Shaping a nanobody against an EthD domain protein

A tryptophan on a helix was the most distinctive residue of our site, a patch on an EthD domain-containing protein from Pseudomonadota. Every structure and outcome here was computed rather than measured.

The target sequence: MYTVAFIMKRKPGMSLEEFLAYYKDRHGPRMVELIKDEGLISYDHFPVDVEITDGRYVAKDGPAYDAISVYTFETQEQAEKCWAFPDVITDSEAFIDFETMVTLPAARRKVFPLS

The starting nanobody: QVQLVESGGGLVQPGGSLRLSCAASGRLSTFDVINWVRQPPGKGLEWVSGIIFKLGTTVYADSVEGRFTIIRDNDKKMVYLQMTSLKTEDTAVYYCAKDNPKGGWGGLDFDSEGQGTQVTVSS

The predicted pose of the binder on its target:
């Protein structure tokens, strides 16, 4: 199994509300449409929780990351194939700042619950 | 921006092997692709292979798939083209070039390219 996290900021000039709306309503469903049959096991969104707005999680005046996407595929080769899809690239570039996006291949360890 | 320098070209016999190197300097974005393209004598450019450097995704032209392997070294910011089972038709100047493949793979519209390195396959 192969897991990768993408840690994202919104594009310069995009509001957080625009980013979160595109992420939920356009990007998520579009990615599933494009990659679900390519060995995808799971795909999770972790958008910033705007209801926790004390300035620590959603920086109004400074740089903050806006979301984490976590993908798990059967194999690394399947994931790498998906990143070559022009529509994956185009849809991602519509709302993500590629200059600051962090890519983190990760080993998944389930610590709790045990089953 | 990104500067690219090729090396490793030379003269080989048919069936031989050769490894080309591309040194990249400057900052690469997540979906930036380092491509190998070639120009055979008296012909136009032909796309050979590409890699999304940060993600590891590789794509090959049909004419080289199974014979050529594109490889990256993240620490040295290097891309290699390992060529095996070389044919006289592989004779060309090889360039490494950077783009973003929003319009698909195999395009020849690059943001940056190197000076080229000559590969000659002769029997």
């Amino acid at each position: 199994m192969y897991t990768v996290a993408f840690i994202m900021k919104r594009k310069p000039g995009m509001s957080l509300e625009e980013f979160l709306a595109y992420y939920k309503d356009r990007h998520g469903p579009r990615m599933v449409e494009l990659i679900k049959d390519e060995g995808l096991i799971s795909y999770d969104h972790f958008p910033v929780d705007v209801e926790i707005t004390d300035g620590r999680y959603v920086a109004k005046d400074g740089p903050a990351y806006d979301a984490i996407s976590v993908y798990t595929f059967e194999t690394q080769e399947q994931a790498e194939k998906c990143w070559a899809f022009p529509d994956v690239i185009t849809d991602s570039e519509a709302f993500i700042d590629f200059e600051t996006m962090v890519t983190l291949p990760a080993a998944r360890r389930k610590v709790f619950p045990l089953s | 921006q990104v500067q690219l320098v090729e090396s490793g070209g030379g003269l080989v016999q048919p069936g031989g092997s050769l490894r080309l190197s591309c040194a990249a300097s400057g900052r690469l974005s997540t979906f930036d692709v380092i491509n190998w393209v070639r120009q055979p004598p008296g012909k136009g450019l032909e796309w050979v292979s590409g890699i999304i450097f940060k993600l590891g995704t590789t794509v090959y032209a049909d004419s080289v798939e199974g014979r050529f392997t594109i490889i990256r070294d993240n620490d040295k910011k290097m891309v290699y083209l390992q060529m095996t089972s070389l044919k006289t038709e592989d004779t060309a100047v090889y360039y490494c070039a950077k783009d973003n493949p929003k319009g698909g793979w195999g395009g020849l519209d690059f943001d940056s390219e190197g000076q080229g390195t000559q590969v000659t396959v002769s029997s």

With each chain numbered sequentially, that tryptophan was the target's Trp83. Its neighbours included Glu80, Ala84, Ile89, Thr90 and Glu93 in helices, Phe6 and Thr103 in strands, and Phe98, Glu99 and Met101 in a loop, a largely nonpolar surface dotted with acids. Each nanobody variant was compared with the current lead, initially the starting design.

1. We began with I52Y/N100L/P101M. The binder's Ile52 had rested on the target's Trp83 and Pro101 on its Ile89, while Asn100 grazed Ile89 and Glu93. Predicted affinity was severely compromised. The variant could not be placed reliably. Larger side chains at 52 and 101 may have crowded the helical surface, but no replacement could be singled out.

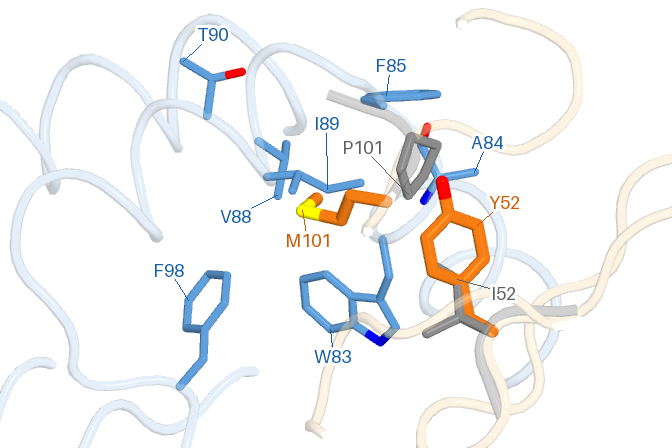
P101M and I52Y overlaid on the earlier pose near Trp83 and Ile89, with old side chains gray, new ones orange and target residues blue. Each close-up shows one of several predicted models, with close polar atoms joined by dashes; a bond that most other predictions lack is treated as absent in the text.

2. Next came L55I/N100S. Leu55 had nestled among the target's Phe6, Trp83 and Thr103, while Asn100 made only glancing contact. The modelled grip was far looser than before, and no dependable binding arrangement emerged. Isoleucine is the same size as leucine but branches nearer the backbone, so shape may have mattered, although the serine could also have contributed.

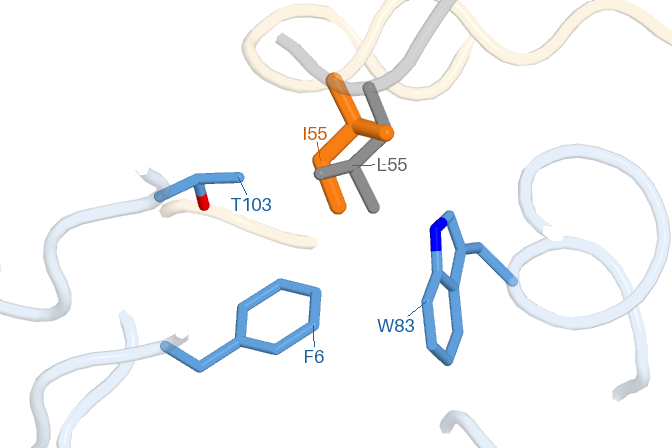
L55I beside the target's Phe6, Trp83 and Thr103.

3. T30M/L55I paired the same isoleucine with a replacement of Thr30, which had hydrogen-bonded to the backbone of the target's Phe98 and touched Met101. In the model, this left the binder much worse at binding. Its position became uncertain. Methionine lacks threonine's hydroxyl, a plausible cost, while L55I was a suspect shared with the previous variant.

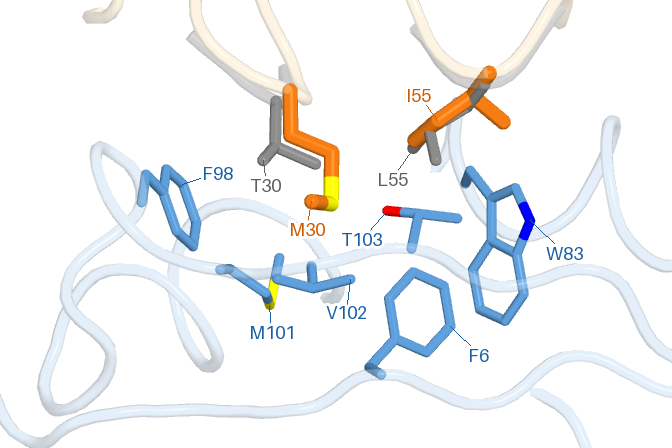
T30M and L55I overlaid on the earlier pose, near the target's Trp83, Phe98 and Met101.

4. T57A/K102L replaced two polar residues. Thr57 had touched the target's Glu80 and Ala84, hydrogen-bonding to the Glu80 backbone, and Lys102 had formed a salt bridge with Glu93. Predicted binding improved, and this became the current lead. Ala57 sat against Trp83 and Ala84, and Leu102 against Glu93. Elsewhere, the binder's Ser29 gained contact with Phe98, and Ile52 eased off Trp83. Exposed polar bonds compete with water, so nonpolar contact at one or both positions may have been worth more.

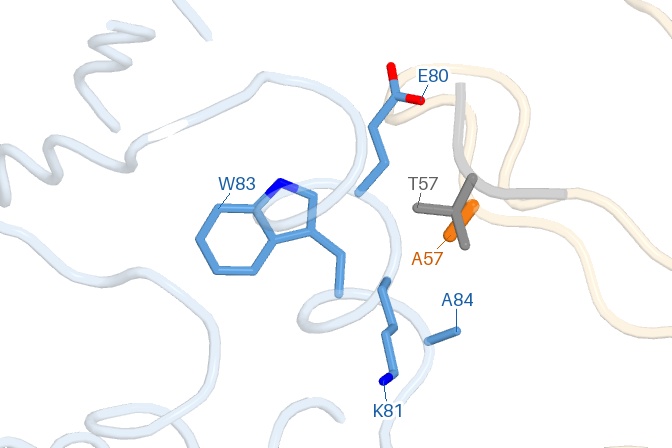
T57A beside the target's Glu80, Trp83 and Ala84.

5. Then came R27T/S29N/G56E. Arg27 had held the target's Glu99 through a salt bridge and a hydrogen bond to its backbone, Ser29 lay against Phe98 and Glu99, and Gly56 skimmed Glu80. Computed affinity fell sharply, leaving no trustworthy contacts to examine. Removing a positive charge and adding a negative one probably suited this acidic site poorly.

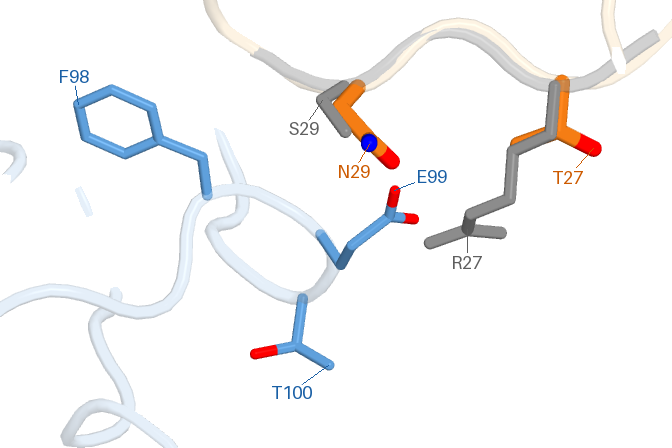
S29N and R27T overlaid on the earlier pose, near the target's Phe98 and Glu99.

6. R27E/S29A/F31Y changed the same two loop contacts along with Phe31, which had lain among the target's Ile89, Phe98 and Met101. The predicted grip was much looser, with no clear placement. Glu27 might have repelled the target's Glu99, and the tyrosine hydroxyl might have been costly to bury among nonpolar neighbours.

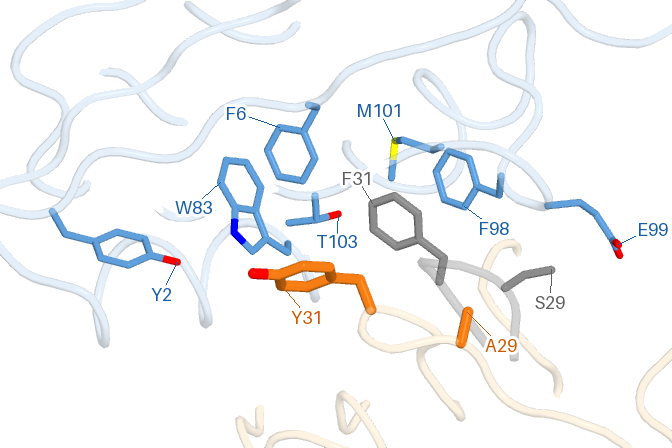
F31Y and S29A with the target's Trp83, Phe98, Glu99 and Met101.

7. L55N/G56R altered the leucine against the target's Phe6, Trp83 and Thr103, and the glycine near Glu80. The modelled binder appeared far worse at binding and found no convincing seat. Although arginine could in principle pair with Glu80, putting an amide in leucine's nonpolar surroundings probably cost more.

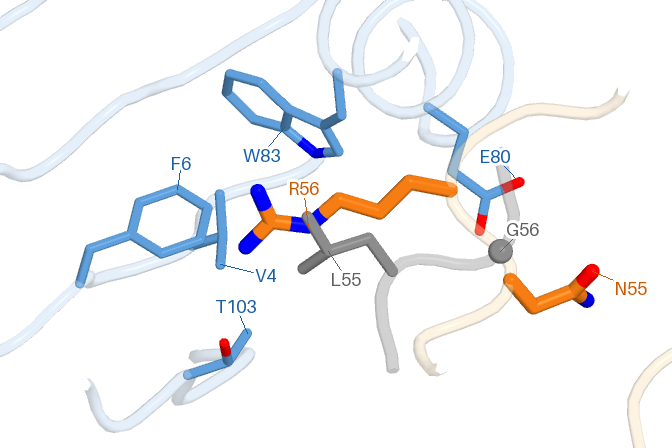
L55N and G56R overlaid on the earlier pose, near the target's Phe6, Glu80 and Trp83.

8. F31N/L55V/L102F replaced Phe31 beside the target's Phe98, Leu55 beside Trp83, and Leu102 beside Glu93. Computed binding worsened greatly, and the complex was too uncertain to interpret. Shrinking two hydrophobic side chains, and making one polar, likely gave up buried surface. The part played by Phe102 could not be separated.

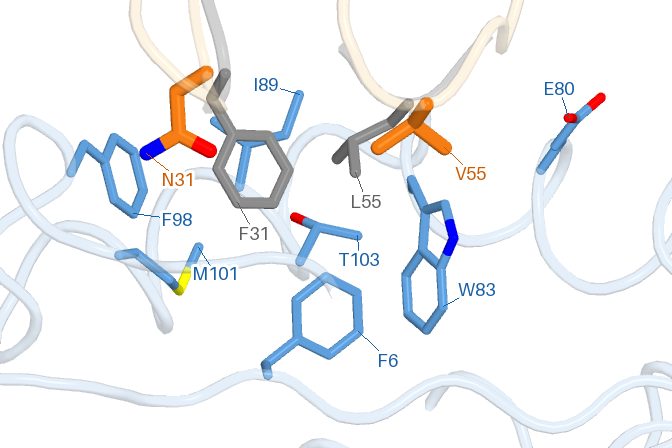
F31N and L55V overlaid on the earlier pose, among the target's Phe6, Trp83, Ile89 and Phe98.

9. In I52Q/L102N, amides replaced Ile52, by then only brushing the target's Trp83, Ala84 and Ile89, and Leu102, which leaned on Glu93. Expected affinity was badly compromised. No reliable arrangement was found. Even a lightly touching nonpolar residue may have helped shield the interface from water, though either replacement could have caused the loss.

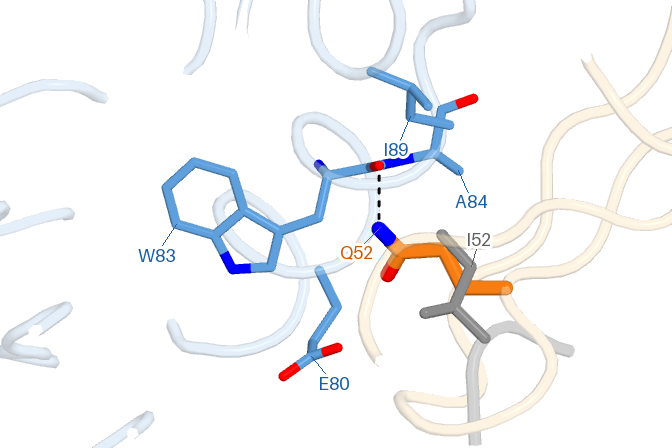
I52Q near the target's Trp83, Ala84 and Ile89.

10. S29I/N100L changed Ser29, which touched the target's Phe98 and Glu99, and Asn100, which had no lasting contact in the current lead. The predicted grip was tighter than before, and both replacements were carried forward. Ile29 kept serine's partners, while Leu100 reached Phe98. The binder's Ile52 returned to Trp83, and Thr30 lost a backbone-to-backbone hydrogen bond with Phe98. More nonpolar cover for that aromatic ring plausibly explained the gain.

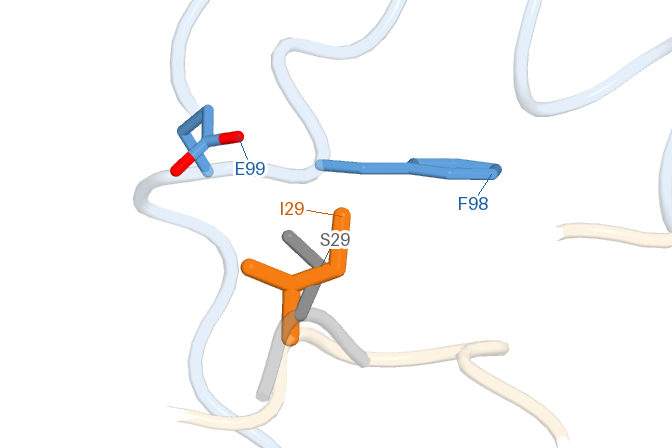
S29I beside the target's Phe98 and Glu99.

11. L55W/L100T/P101G followed. Leu55 still met the target's Phe6, Trp83 and Thr103, Leu100 met Phe98, and Pro101 just reached Ile89. In the model, the binder became far worse at binding, with no settled position. Tryptophan may have been too bulky, threonine too short, or glycine too flexible to hold the binder's loop in shape.

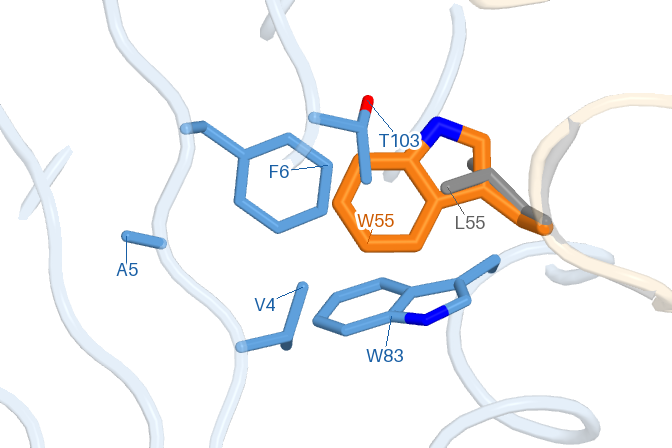
L55W overlaid on the earlier pose, by the target's Phe6, Trp83 and Thr103.

12. R27K/I52W replaced the arginine bonded to the target's Glu99 and the isoleucine resting on Trp83. Predicted binding worsened steeply, and the new contacts could not be trusted. Since lysine kept the positive charge, crowding by Trp52 seemed the likelier cause, although lysine cannot reproduce all of arginine's hydrogen bonding.

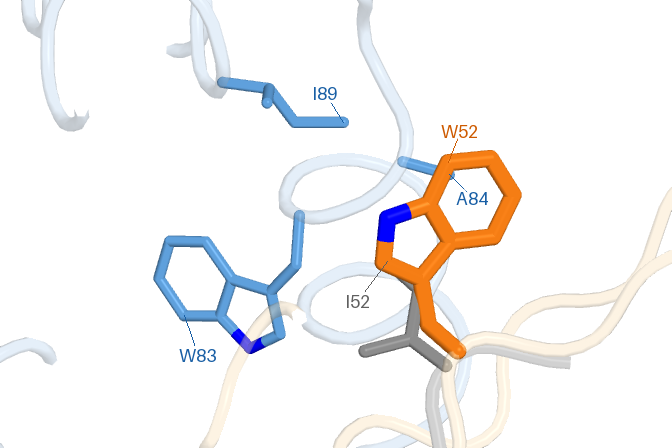
I52W near the target's Trp83, Ala84 and Ile89.

13. F31W/A57R enlarged Phe31, among the target's Ile89, Phe98 and Met101, and Ala57, then against Glu80, Trp83 and Ala84. Modelled affinity was heavily compromised. The nanobody had no well-defined place on the target. Both original side chains had several close neighbours, so there may have been little room to grow.

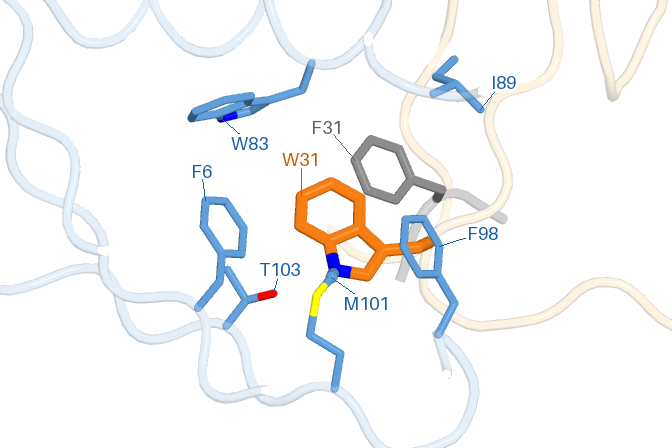
F31W among the target's Trp83, Ile89, Phe98 and Met101.

14. I29F/A57R/L102N combined that arginine with replacements of Ile29, on the target's Phe98 and Glu99, and Leu102, now on Thr90 and Glu93. The computed grip was far looser, and no credible complex formed. A second loss involving Arg57 suggested crowding against the helix, though neither variant tested it alone.

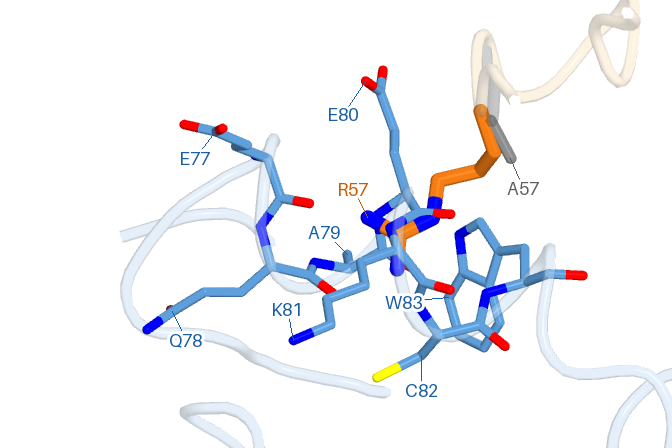
A57R overlaid on the earlier pose, beside the target's Glu80, Lys81 and Trp83.

15. F31G/L102T changed the ring lying against the target's Ile89, Phe98 and Met101, and the leucine against Thr90 and Glu93. The binder was predicted to be much worse at binding. Its orientation was unresolved. Glycine would presumably have left the ring's space empty, while threonine offered less nonpolar surface than leucine.

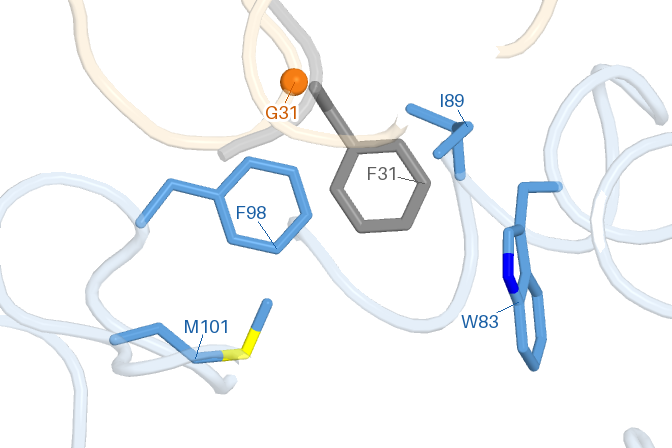
F31G with the target's Trp83, Ile89, Phe98 and Met101.

16. L100N/P101G/L102K restored two starting residues and put glycine between them. Leu100 had touched the target's Phe98, Pro101 had grazed Ile89, and Leu102 had spanned Thr90 and Glu93. Modelled binding worsened greatly. Lys102 regained the Glu93 salt bridge but missed Thr90, Asn100 had no stable partner, Gly101 still grazed Ile89, and Ile52 slipped off Trp83. The salt bridge apparently could not offset lost nonpolar contact, added flexibility, or both.

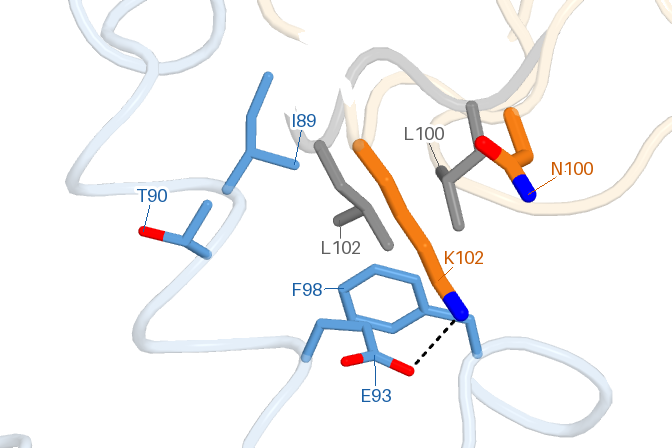
L102K and L100N near the target's Thr90, Glu93 and Phe98.

17. I29S/G56H/T58I changed Ile29, against the target's Phe98 and Glu99, Gly56, scarcely reaching Glu80, and Thr58, which had no regular contact. Predicted affinity improved, making this the current lead. His56 lay against Glu80 and hydrogen-bonded to it, Ser29 kept both partners, and Ile58 found none. The binder's Thr30 recovered its backbone bond with Phe98, while Arg27 lost its salt bridge and Ile52 its hold on Trp83. The histidine and the recovered bond were plausible contributors, though neither was isolated.

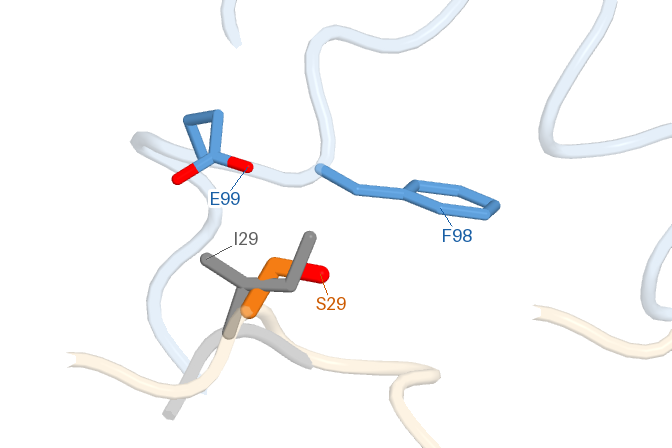
I29S beside the target's Phe98 and Glu99.

18. R27Y/H56Q replaced Arg27, now only brushing the target's Glu99, and the histidine bonded to Glu80. The expected grip was far looser than before. Tyr27 hydrogen-bonded to the Glu99 backbone, but Gln56 merely skimmed the target's Gln76 and Glu80, and the binder's Leu100 lost contact with Phe98. Those losses probably outweighed the new bond, which supported a role for His56 without proving it.

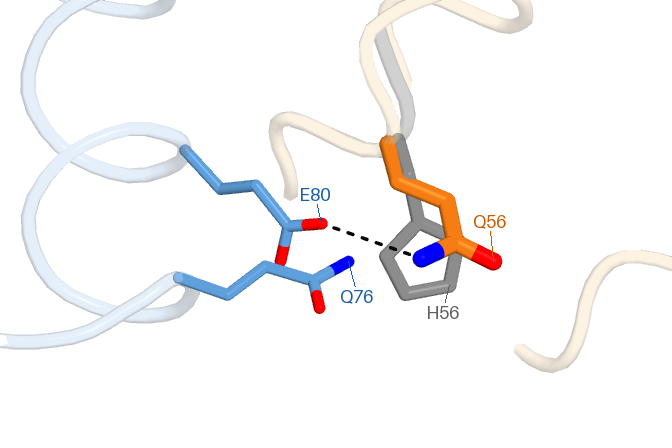
H56Q near the target's Gln76 and Glu80.

The best design overall was variant 17, which carried G56H/T57A/T58I/N100L/K102L. It had a confidently modelled interface and was predicted to bind far better than the starting nanobody.

Its sequence: QVQLVESGGGLVQPGGSLRLSCAASGRLSTFDVINWVRQPPGKGLEWVSGIIFKLHAIVYADSVEGRFTIIRDNDKKMVYLQMTSLKTEDTAVYYCAKDLPLGGWGGLDFDSEGQGTQVTVSS

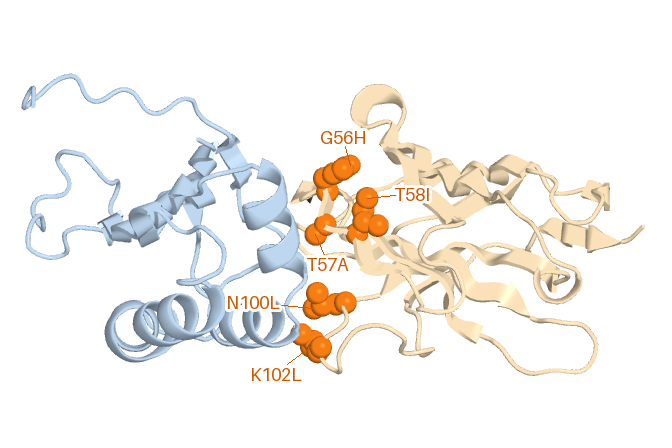
The whole final complex, with the target pale blue, the binder pale orange and side chains that differ from the start as orange spheres.

So what did this target want? The predictions favored a closely fitted nonpolar centre, with the binder's Phe31 among the target's Ile89, Phe98 and Met101, and its Leu55 among Phe6, Trp83 and Thr103. Every variant that altered either fared far worse, though always with other replacements present. Around them, the predictions favored a small alanine at 57 against Trp83 and Ala84, a leucine at 100 on Phe98, and another at 102 along Thr90 and Glu93.

The favored polar contacts were hydrogen bonds: the binder's Thr30 to the target backbone at Phe98 and Met101, His56 to Glu80, and Trp105, which was never varied, to the Ala84 backbone. Position 29 accommodated serine or isoleucine, and no contact explained a role for Ile58. Neither starting salt bridge survived in the best design, although every variant replacing Arg27 did poorly. With the caution that replacements always came in groups, the predictions argued against reshaping 31 or 55, adding bulk at 52 or 57, giving up Pro101, making 100 or 102 polar, or bringing acidic side chains near the target's glutamates.